Target, an acyl carrier protein from Spirosoma: MQTVYTHLRYFLTRTFTLKSADIAPGEQLQRDLGLNEWEFLEVVVYLETLFGLTLPDDTLVPVLTVEQLCSLIVSHKPGGIVPLPLMNSRVAA

Starting binder, a nanobody (VHH): QVQLVESGGGSVQAGGSLRLSCVASGDTSGIYVLGWFRQAPGKEREGVAALFISRGSTYYADSVKGRFTVSLDNAKNTVYLQMNSLKPEDTALYYCAAADFLTGGGGFTGDYDYWGQGTQVTVSA

Predicted starting complex, target first:
């Protein structure tokens, strides 16, 4: 949960000019954070790619909150190790 | 580092078709979205189409919907843009772009990490 939440907040603040303080667990991604359908799916795909999973389409409802999305990722996460991004290679470029 | 190389641009009469290709090389393991952008002379760069790798989901600018199709050959790390029913207003330098989940952009207006040199598309009336 906290690891997924940390990555979700990072992506939202970097990508959509959201403030970290405005990204509370109970906020709906679309209604409250203002993401349109395209942006919502981009967030989902980001997490799916990061954690090596694909959420079932019927779980991706428009009213999902931040914490609900994190819970979906946790419950569908494989029981294995997710490769960490190589942050050093990003800085070295 | 990821390198993107576009090809397939050229000159065509209105109503014609072109297919652009973009080959990605290097460490592509963190790439989650591939996109096509374009910039006409005197205008700002705009998003044209995007593809999310994990789901195969695609998005299109309203101005190209129904005419352009983006697709991916994942085995070759190559993204295509099939452009049909071309109009003079589609004349632009077309760029392939890719975003990494560490630093990546958002939607059609996001700040993507990697960009190609561009390939020119010219559509004559």
């Amino acid at each position: 949960m906290q690891t997924v939440y940390t990555h979700l907040r990072y992506f939202l603040t970097r990508t959509f000019t959201l403030k970290s303080a405005d990204i509370a667990p109970g906020e709906q991604l679309q209604r409250d954070l203002g993401l349109n359908e395209w942006e919502f799916l981009e967030v989902v795909v980001y997490l799916e790619t990061l954690f090596g999973l694909t959420l079932p389409d019927d779980t991706l409802v428009p009213v999902l909150t931040v914490e609900q999305l994190c819970s979906l990722i946790v419950s569908h996460k494989p029981g294995g190790i997710v490769p960490l991004p190589l942050m050093n290679s990003r800085v070295a470029a | 580092q990821v390198q993107l190389v576009e090809s397939g641009g050229g000159s065509v009469q209105a109503g014609g078709s072109l297919r652009l290709s973009c080959v990605a090389s290097g460490d592509t393991s963190g790439i989650y979205v591939l996109g096509w952008f374009r910039q006409a002379p005197g205008k700002e760069r705009e998003g044209v189409a995007a593809l999310f790798i994990s789901r195969g989901s695609t998005y299109y600018a309203d101005s190209v919907k129904g005419r352009f199709t983006v697709s991916l050959d994942n085995a070759k790390n190559t993204v295509y843009l099939q452009m049909n029913s071309l109009k003079p207003e589609d004349t632009a330098l077309y760029y392939c772009a890719a975003a990494d989940f560490l630093t990546g952009g958002g939607g059609f207006t996001g700040d993507y990490d990697y960009w190609g040199q561009g390939t020119q598309v010219t559509v004559s009336a």

The site is largely helical. Hydrophobic target residues such as Trp38, Leu41, Val45 and Tyr46 mix with acidic Glu37, Glu42, Glu48 and Asp57, and with basic Arg14. Numbering is sequential along each chain, with no antibody scheme applied. All structures and binding outcomes here are predictions, with no experimental affinity measurements behind them. The starting nanobody cannot be placed confidently on the target.

## Position 101

In CDR3, p.Phe101Leu is predicted to boost binding. A defined complex emerges, with the leucine against target Tyr46, Thr49 and Leu50. A smaller, flexible hydrophobe may fit this patch more easily than a rigid ring. This variant becomes the current lead.

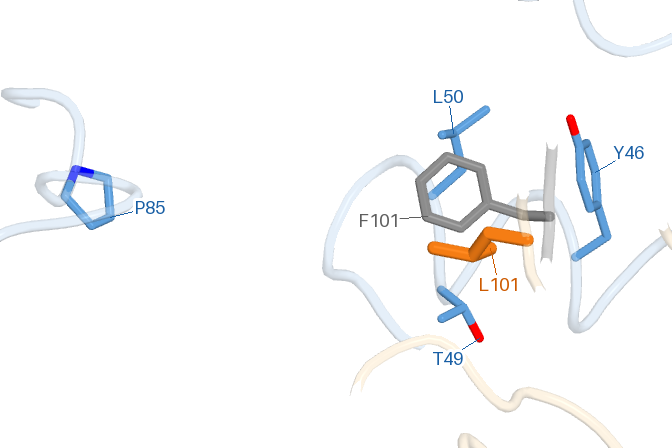
Binder p.Phe101Leu, with the old side chain gray, the new one orange, and target Tyr46, Thr49, Leu50 and Pro85 blue. The close-ups each come from a single predicted structure, whose polar contacts are dashed; only those that persist from model to model count as bonds in the text.

## Position 99

With p.Ala99Arg, also in CDR3, the modelled interaction gets stronger. Alanine makes no lasting contact, whereas arginine reaches target Glu42 and forms a salt bridge, the likely source of the gain. The nanobody repositions: its Tyr32 gains a hydrogen bond to Glu42, and its Tyr59 leaves target Glu37. The substitution is carried forward.

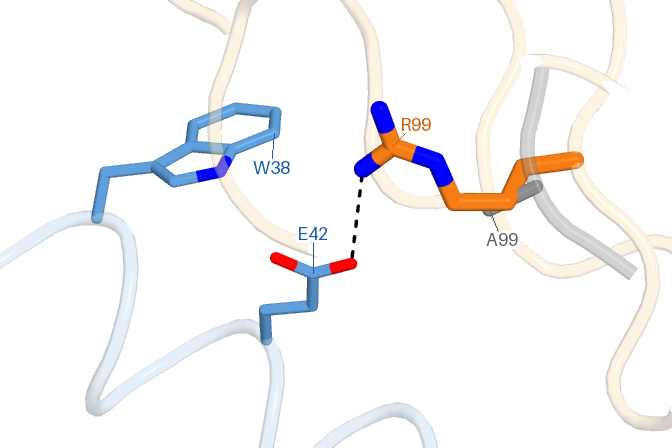
p.Ala99Arg beside target Trp38 and Glu42.

## Positions 59 and 107

Combining p.Tyr59Lys in CDR2 with p.Gly107Pro in CDR3 reduces predicted binding. Lysine keeps tyrosine's contact with target Trp38, adds Leu41 and pairs with Glu37. Proline, which has no amide hydrogen, trades glycine's backbone hydrogen bond to target Glu42 for packing on Arg14. The pose moves, and further hydrogen bonds to both residues break. Neither substitution can be blamed separately.

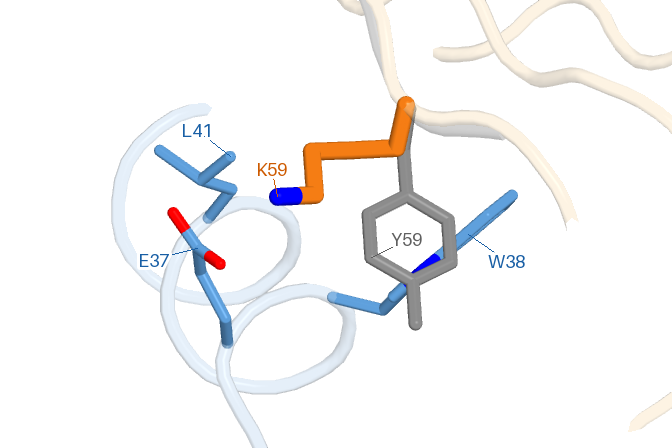
p.Tyr59Lys near target Glu37, Trp38 and Leu41, with the old binder overlaid on the new pose.

## Position 99

The p.Arg99Ser variant is far less likely to bind, by the model. Serine is too short and lacks the charge to replace the salt bridge with target Glu42, and no reliable pose remains. That ion pair appears to anchor the current lead.

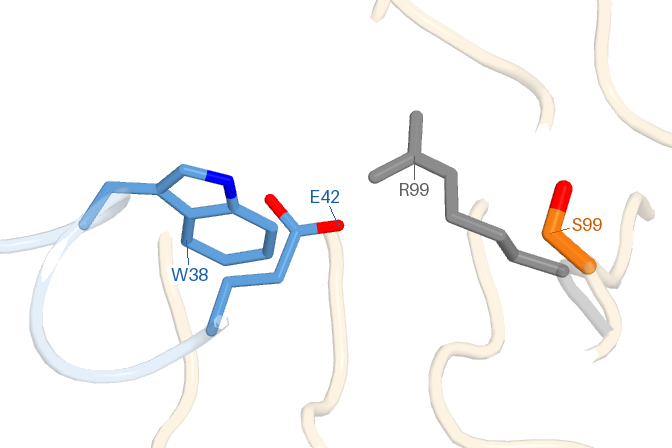
p.Arg99Ser near target Trp38 and Glu42, overlaid on the earlier pose.

## Position 33

In CDR1, p.Val33Leu is predicted to be deleterious. Both side chains rest on target Trp38, but binder Gly104 loses its backbone hydrogen bond to target Arg14. The extra bulk may nudge CDR3 without adding a useful contact.

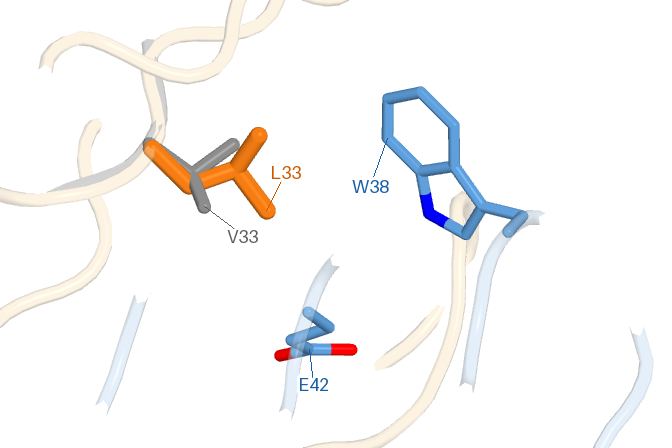
p.Val33Leu beside target Trp38 and Glu42, with the old binder overlaid.

## Position 52

The CDR2 substitution p.Phe52Trp is predicted to diminish binding sharply. Phenylalanine sits against target Trp38, Leu41, Glu42 and Val45, in the middle of the site. With tryptophan the model finds no convincing complex, suggesting that the larger ring does not fit.

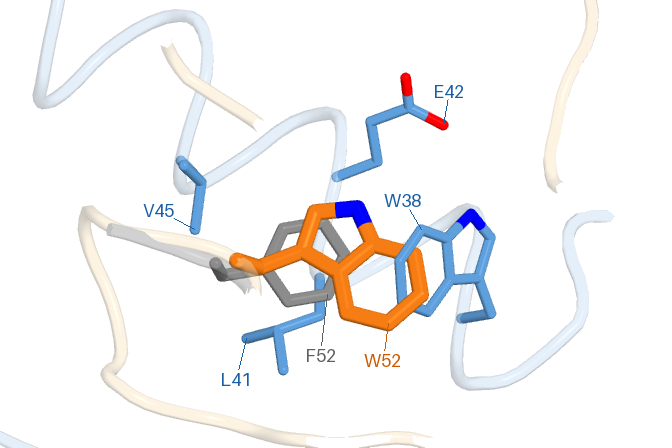
p.Phe52Trp among target Trp38, Leu41, Glu42 and Val45, overlaid on the earlier pose.

## Positions 52 and 108

With p.Phe52Ile and, in CDR3, p.Phe108Leu, the modelled interaction gets much weaker. The pose becomes uncertain. Binder Phe52 has extensive contacts to lose, while Phe108 only grazes target Trp38. That makes the isoleucine the likelier cause, although the pair cannot establish it.

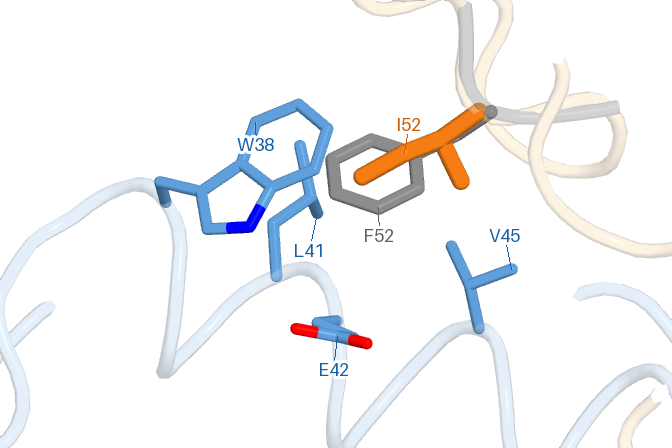
p.Phe52Ile among target Trp38, Leu41, Glu42 and Val45, overlaid on the earlier pose.

## Positions 52 and 105

Predicted binding is reduced when p.Phe52Met accompanies p.Gly105Asn in CDR3. Methionine reaches the same target residues as phenylalanine, in a shifted pose. Glycine brushes target Thr15 and Glu42, and asparagine just as lightly brushes Arg14 and Thr15. These contacts do not explain the decline.

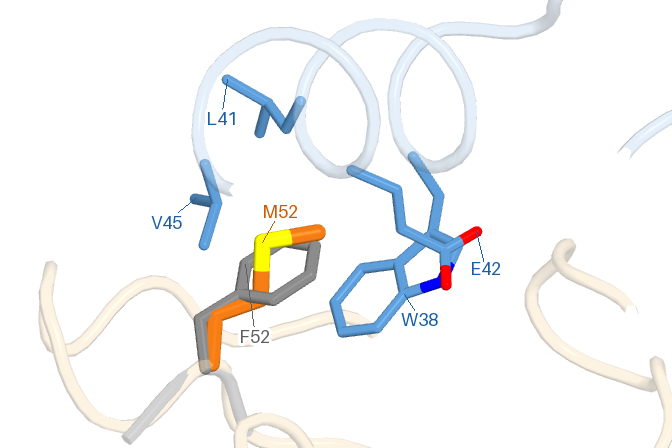
p.Phe52Met among target Trp38, Leu41, Glu42 and Val45, with the old binder overlaid.

## Position 59

On its own, p.Tyr59Arg is predicted to diminish binding. Like lysine, arginine retains target Trp38, adds Leu41 and forms a salt bridge with Glu37. Again the nanobody moves, and the backbones of its Leu101 and Leu102 lose their hydrogen bonds to target Arg14. Reaching Glu37 with a cation may cost more elsewhere than it earns.

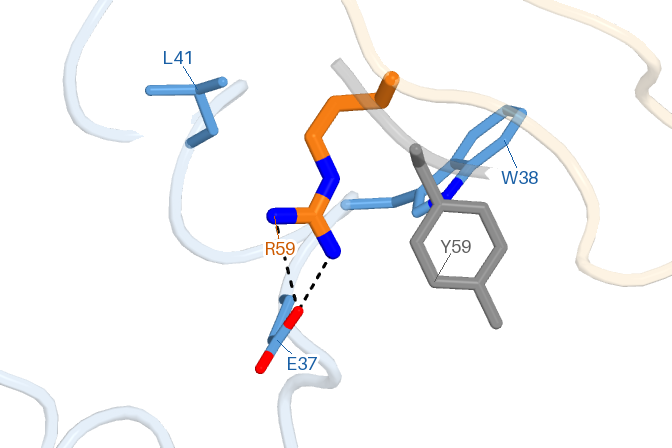
p.Tyr59Arg beside target Glu37, Trp38 and Leu41.

## Position 52

For p.Phe52Asn, predicted binding is greatly reduced. The complex can no longer be modelled with confidence. A short polar amide is probably a poor substitute for a ring lying against target Trp38, Leu41 and Val45.

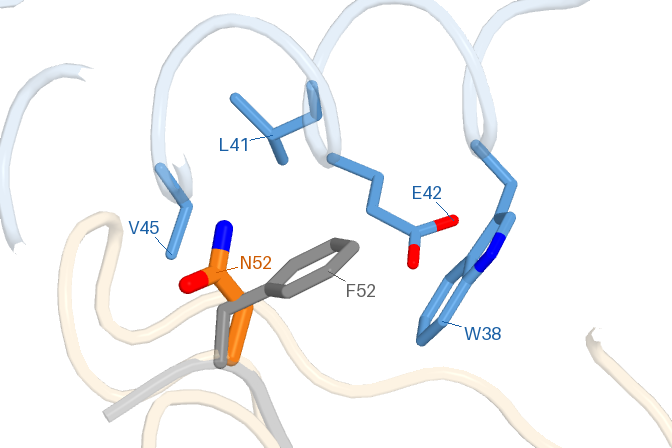
p.Phe52Asn among target Trp38, Leu41, Glu42 and Val45, overlaid on the earlier pose.

## Positions 32 and 52

Together, p.Tyr32Asp in CDR1 and p.Phe52Met are predicted to be roughly neutral. Aspartate gives up tyrosine's hydrogen bond to target Glu42 and its packing there and on Val45, Tyr46 and Thr49. Methionine again preserves phenylalanine's contacts. In the adjusted pose, binder Leu102 picks up target Tyr46, perhaps offsetting some losses, though the contacts do not fully explain the tolerance. The current lead stands.

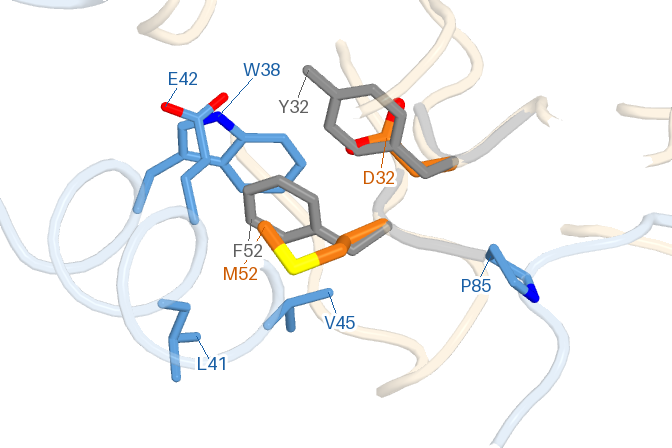
p.Tyr32Asp and p.Phe52Met with target Trp38, Leu41, Glu42, Val45 and Pro85, with the old binder overlaid.

## Positions 51 and 102

Pairing p.Leu51Phe in CDR2 with p.Leu102Ser in CDR3 is predicted to be beneficial. Neither new residue holds a steady contact, and position 102 loses its backbone hydrogen bond to target Arg14, so the effect looks indirect. The nanobody resettles: framework Phe37 meets target Trp38, Ser54 hydrogen-bonds through backbone to target Thr54, and Tyr59 regains target Glu37. Meanwhile, binder Tyr32 leaves target Glu42, and Phe52 leaves Trp38. Both substitutions enter the current lead, their contributions unresolved.

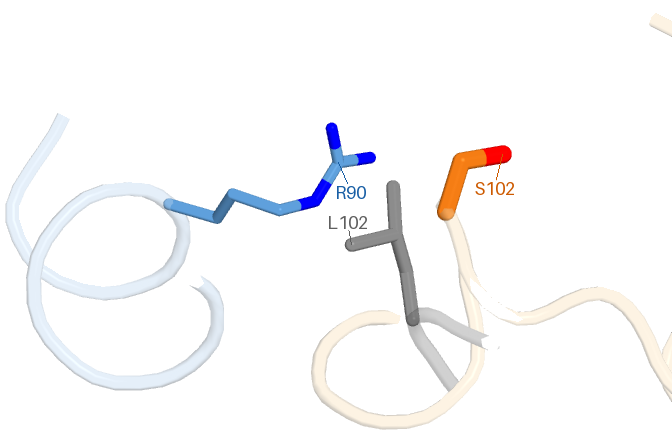
p.Leu102Ser near target Arg90, with the old binder overlaid.

## Position 52

The p.Phe52Val variant is much less likely to bind, by the model. In the current lead, phenylalanine still covers target Leu41, Glu42 and Val45, and with valine no dependable pose is found. Hydrophobicity alone seems insufficient, since this short, branched side chain probably lacks the reach.

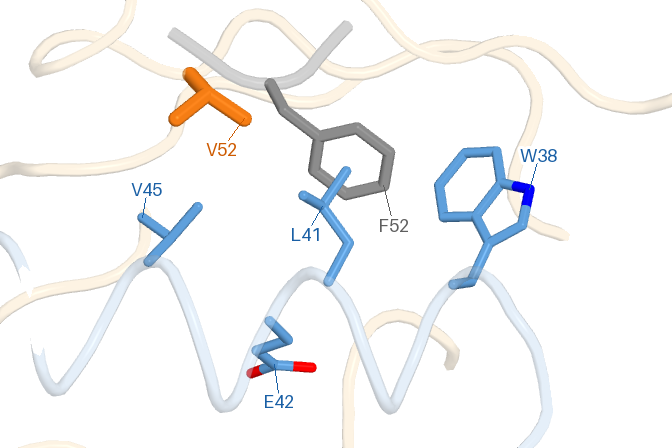
p.Phe52Val among target Trp38, Leu41, Glu42 and Val45.

## Position 108

Predicted binding is improved by p.Phe108Pro. The phenylalanine has no persistent target contact at this stage. Proline only skims target Arg14, but neighboring binder Thr109 now packs against that arginine. Proline may restrain the glycine-rich CDR3 in a useful shape, and it joins the current lead.

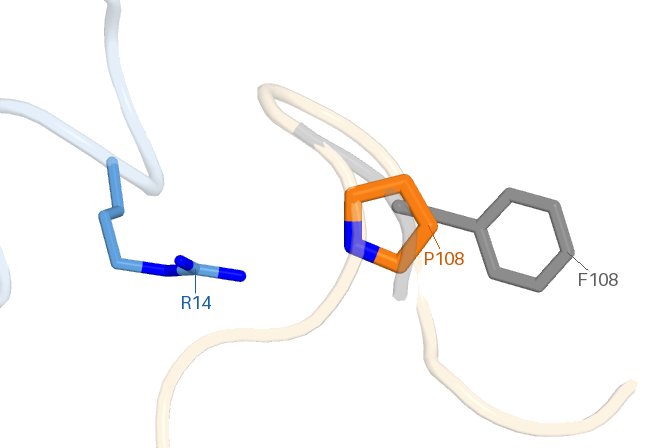
p.Phe108Pro beside target Arg14.

## Position 99

Introduced into this later background, p.Arg99Ser makes the modelled interaction weaker. The salt bridge and packing with target Glu42 disappear, as does binder Thr109's contact with target Arg14. This time a pose survives, with binder Gly107 hydrogen-bonding to Glu42 and binder Phe52 and Pro108 contacting target Trp38. The interface seems less dependent on the arginine than before, but still favors it.

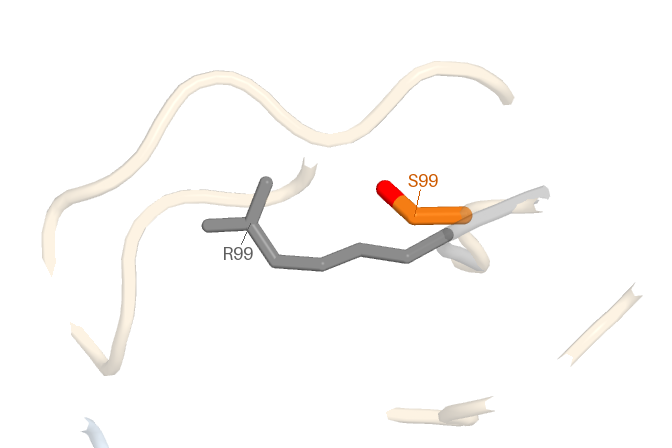
p.Arg99Ser with the old binder overlaid and no target residue close enough to draw.

## Position 106

In CDR3, p.Gly106Ile leaves predicted binding essentially unchanged. Glycine and isoleucine both make only glancing contact with target Arg14, so the added side chain apparently finds little to bury. It is not retained.

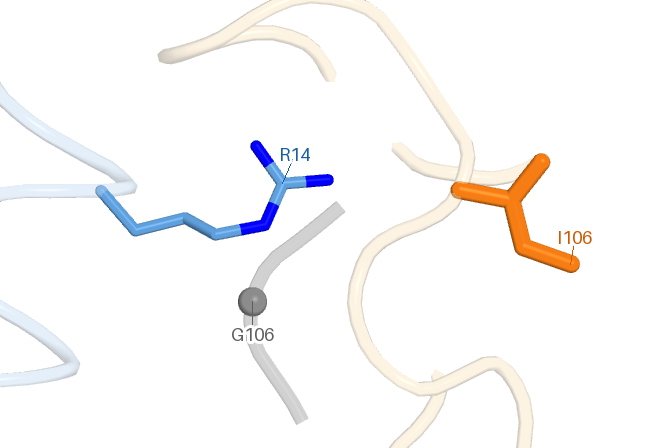
p.Gly106Ile beside target Arg14, with the old binder overlaid.

## What the target wants

The best design carries p.Leu51Phe, p.Ala99Arg, p.Phe101Leu, p.Leu102Ser and p.Phe108Pro. It is predicted to bind far better than the start, with a confidently modelled interface.

Final sequence: QVQLVESGGGSVQAGGSLRLSCVASGDTSGIYVLGWFRQAPGKEREGVAAFFISRGSTYYADSVKGRFTVSLDNAKNTVYLQMNSLKPEDTALYYCAARDLSTGGGGPTGDYDYWGQGTQVTVSA

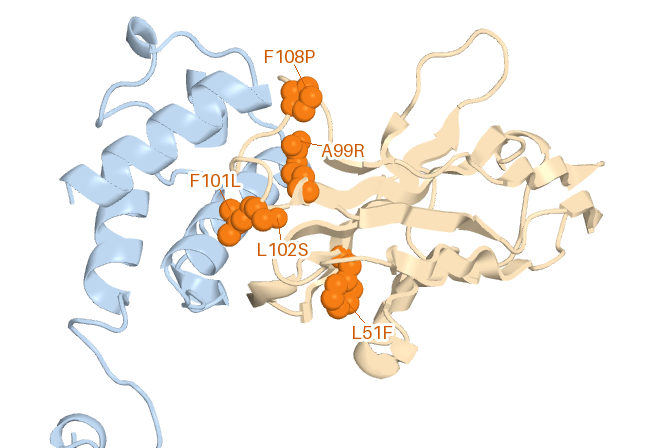
The final complex, with the target pale blue, the binder pale orange and side chains that differ from the start as orange spheres.

The predictions favor hydrophobic packing built around a well-placed positive charge. Binder Arg99 pairs with target Glu42, Phe52 covers Leu41, Glu42 and Val45, and Leu101 lies on Tyr46 and Thr49. Position 52 appears to need both reach and a close fit, and only methionine, in paired substitutions, preserves phenylalanine's contacts.

Around this core, binder Phe37, Ala50 and Tyr59 pack on target Trp38, and Tyr112 hydrogen-bonds to Trp38 and Glu42. Binder Arg55 forms salt bridges with target Glu48 and Asp57, though its importance is untested. Binder Tyr32 adds packing but appears replaceable in one combination. CDR3 meets target Tyr10, Arg14 and Thr15 mainly through its backbone, and the model favors proline at 108, along with the Phe51 and Ser102 pair.

The predictions argue against losing Arg99, enlarging Val33 to leucine, or putting tryptophan or a short side chain at 52. They also discourage a cation at 59, where a new salt bridge comes with lost hydrogen bonds elsewhere.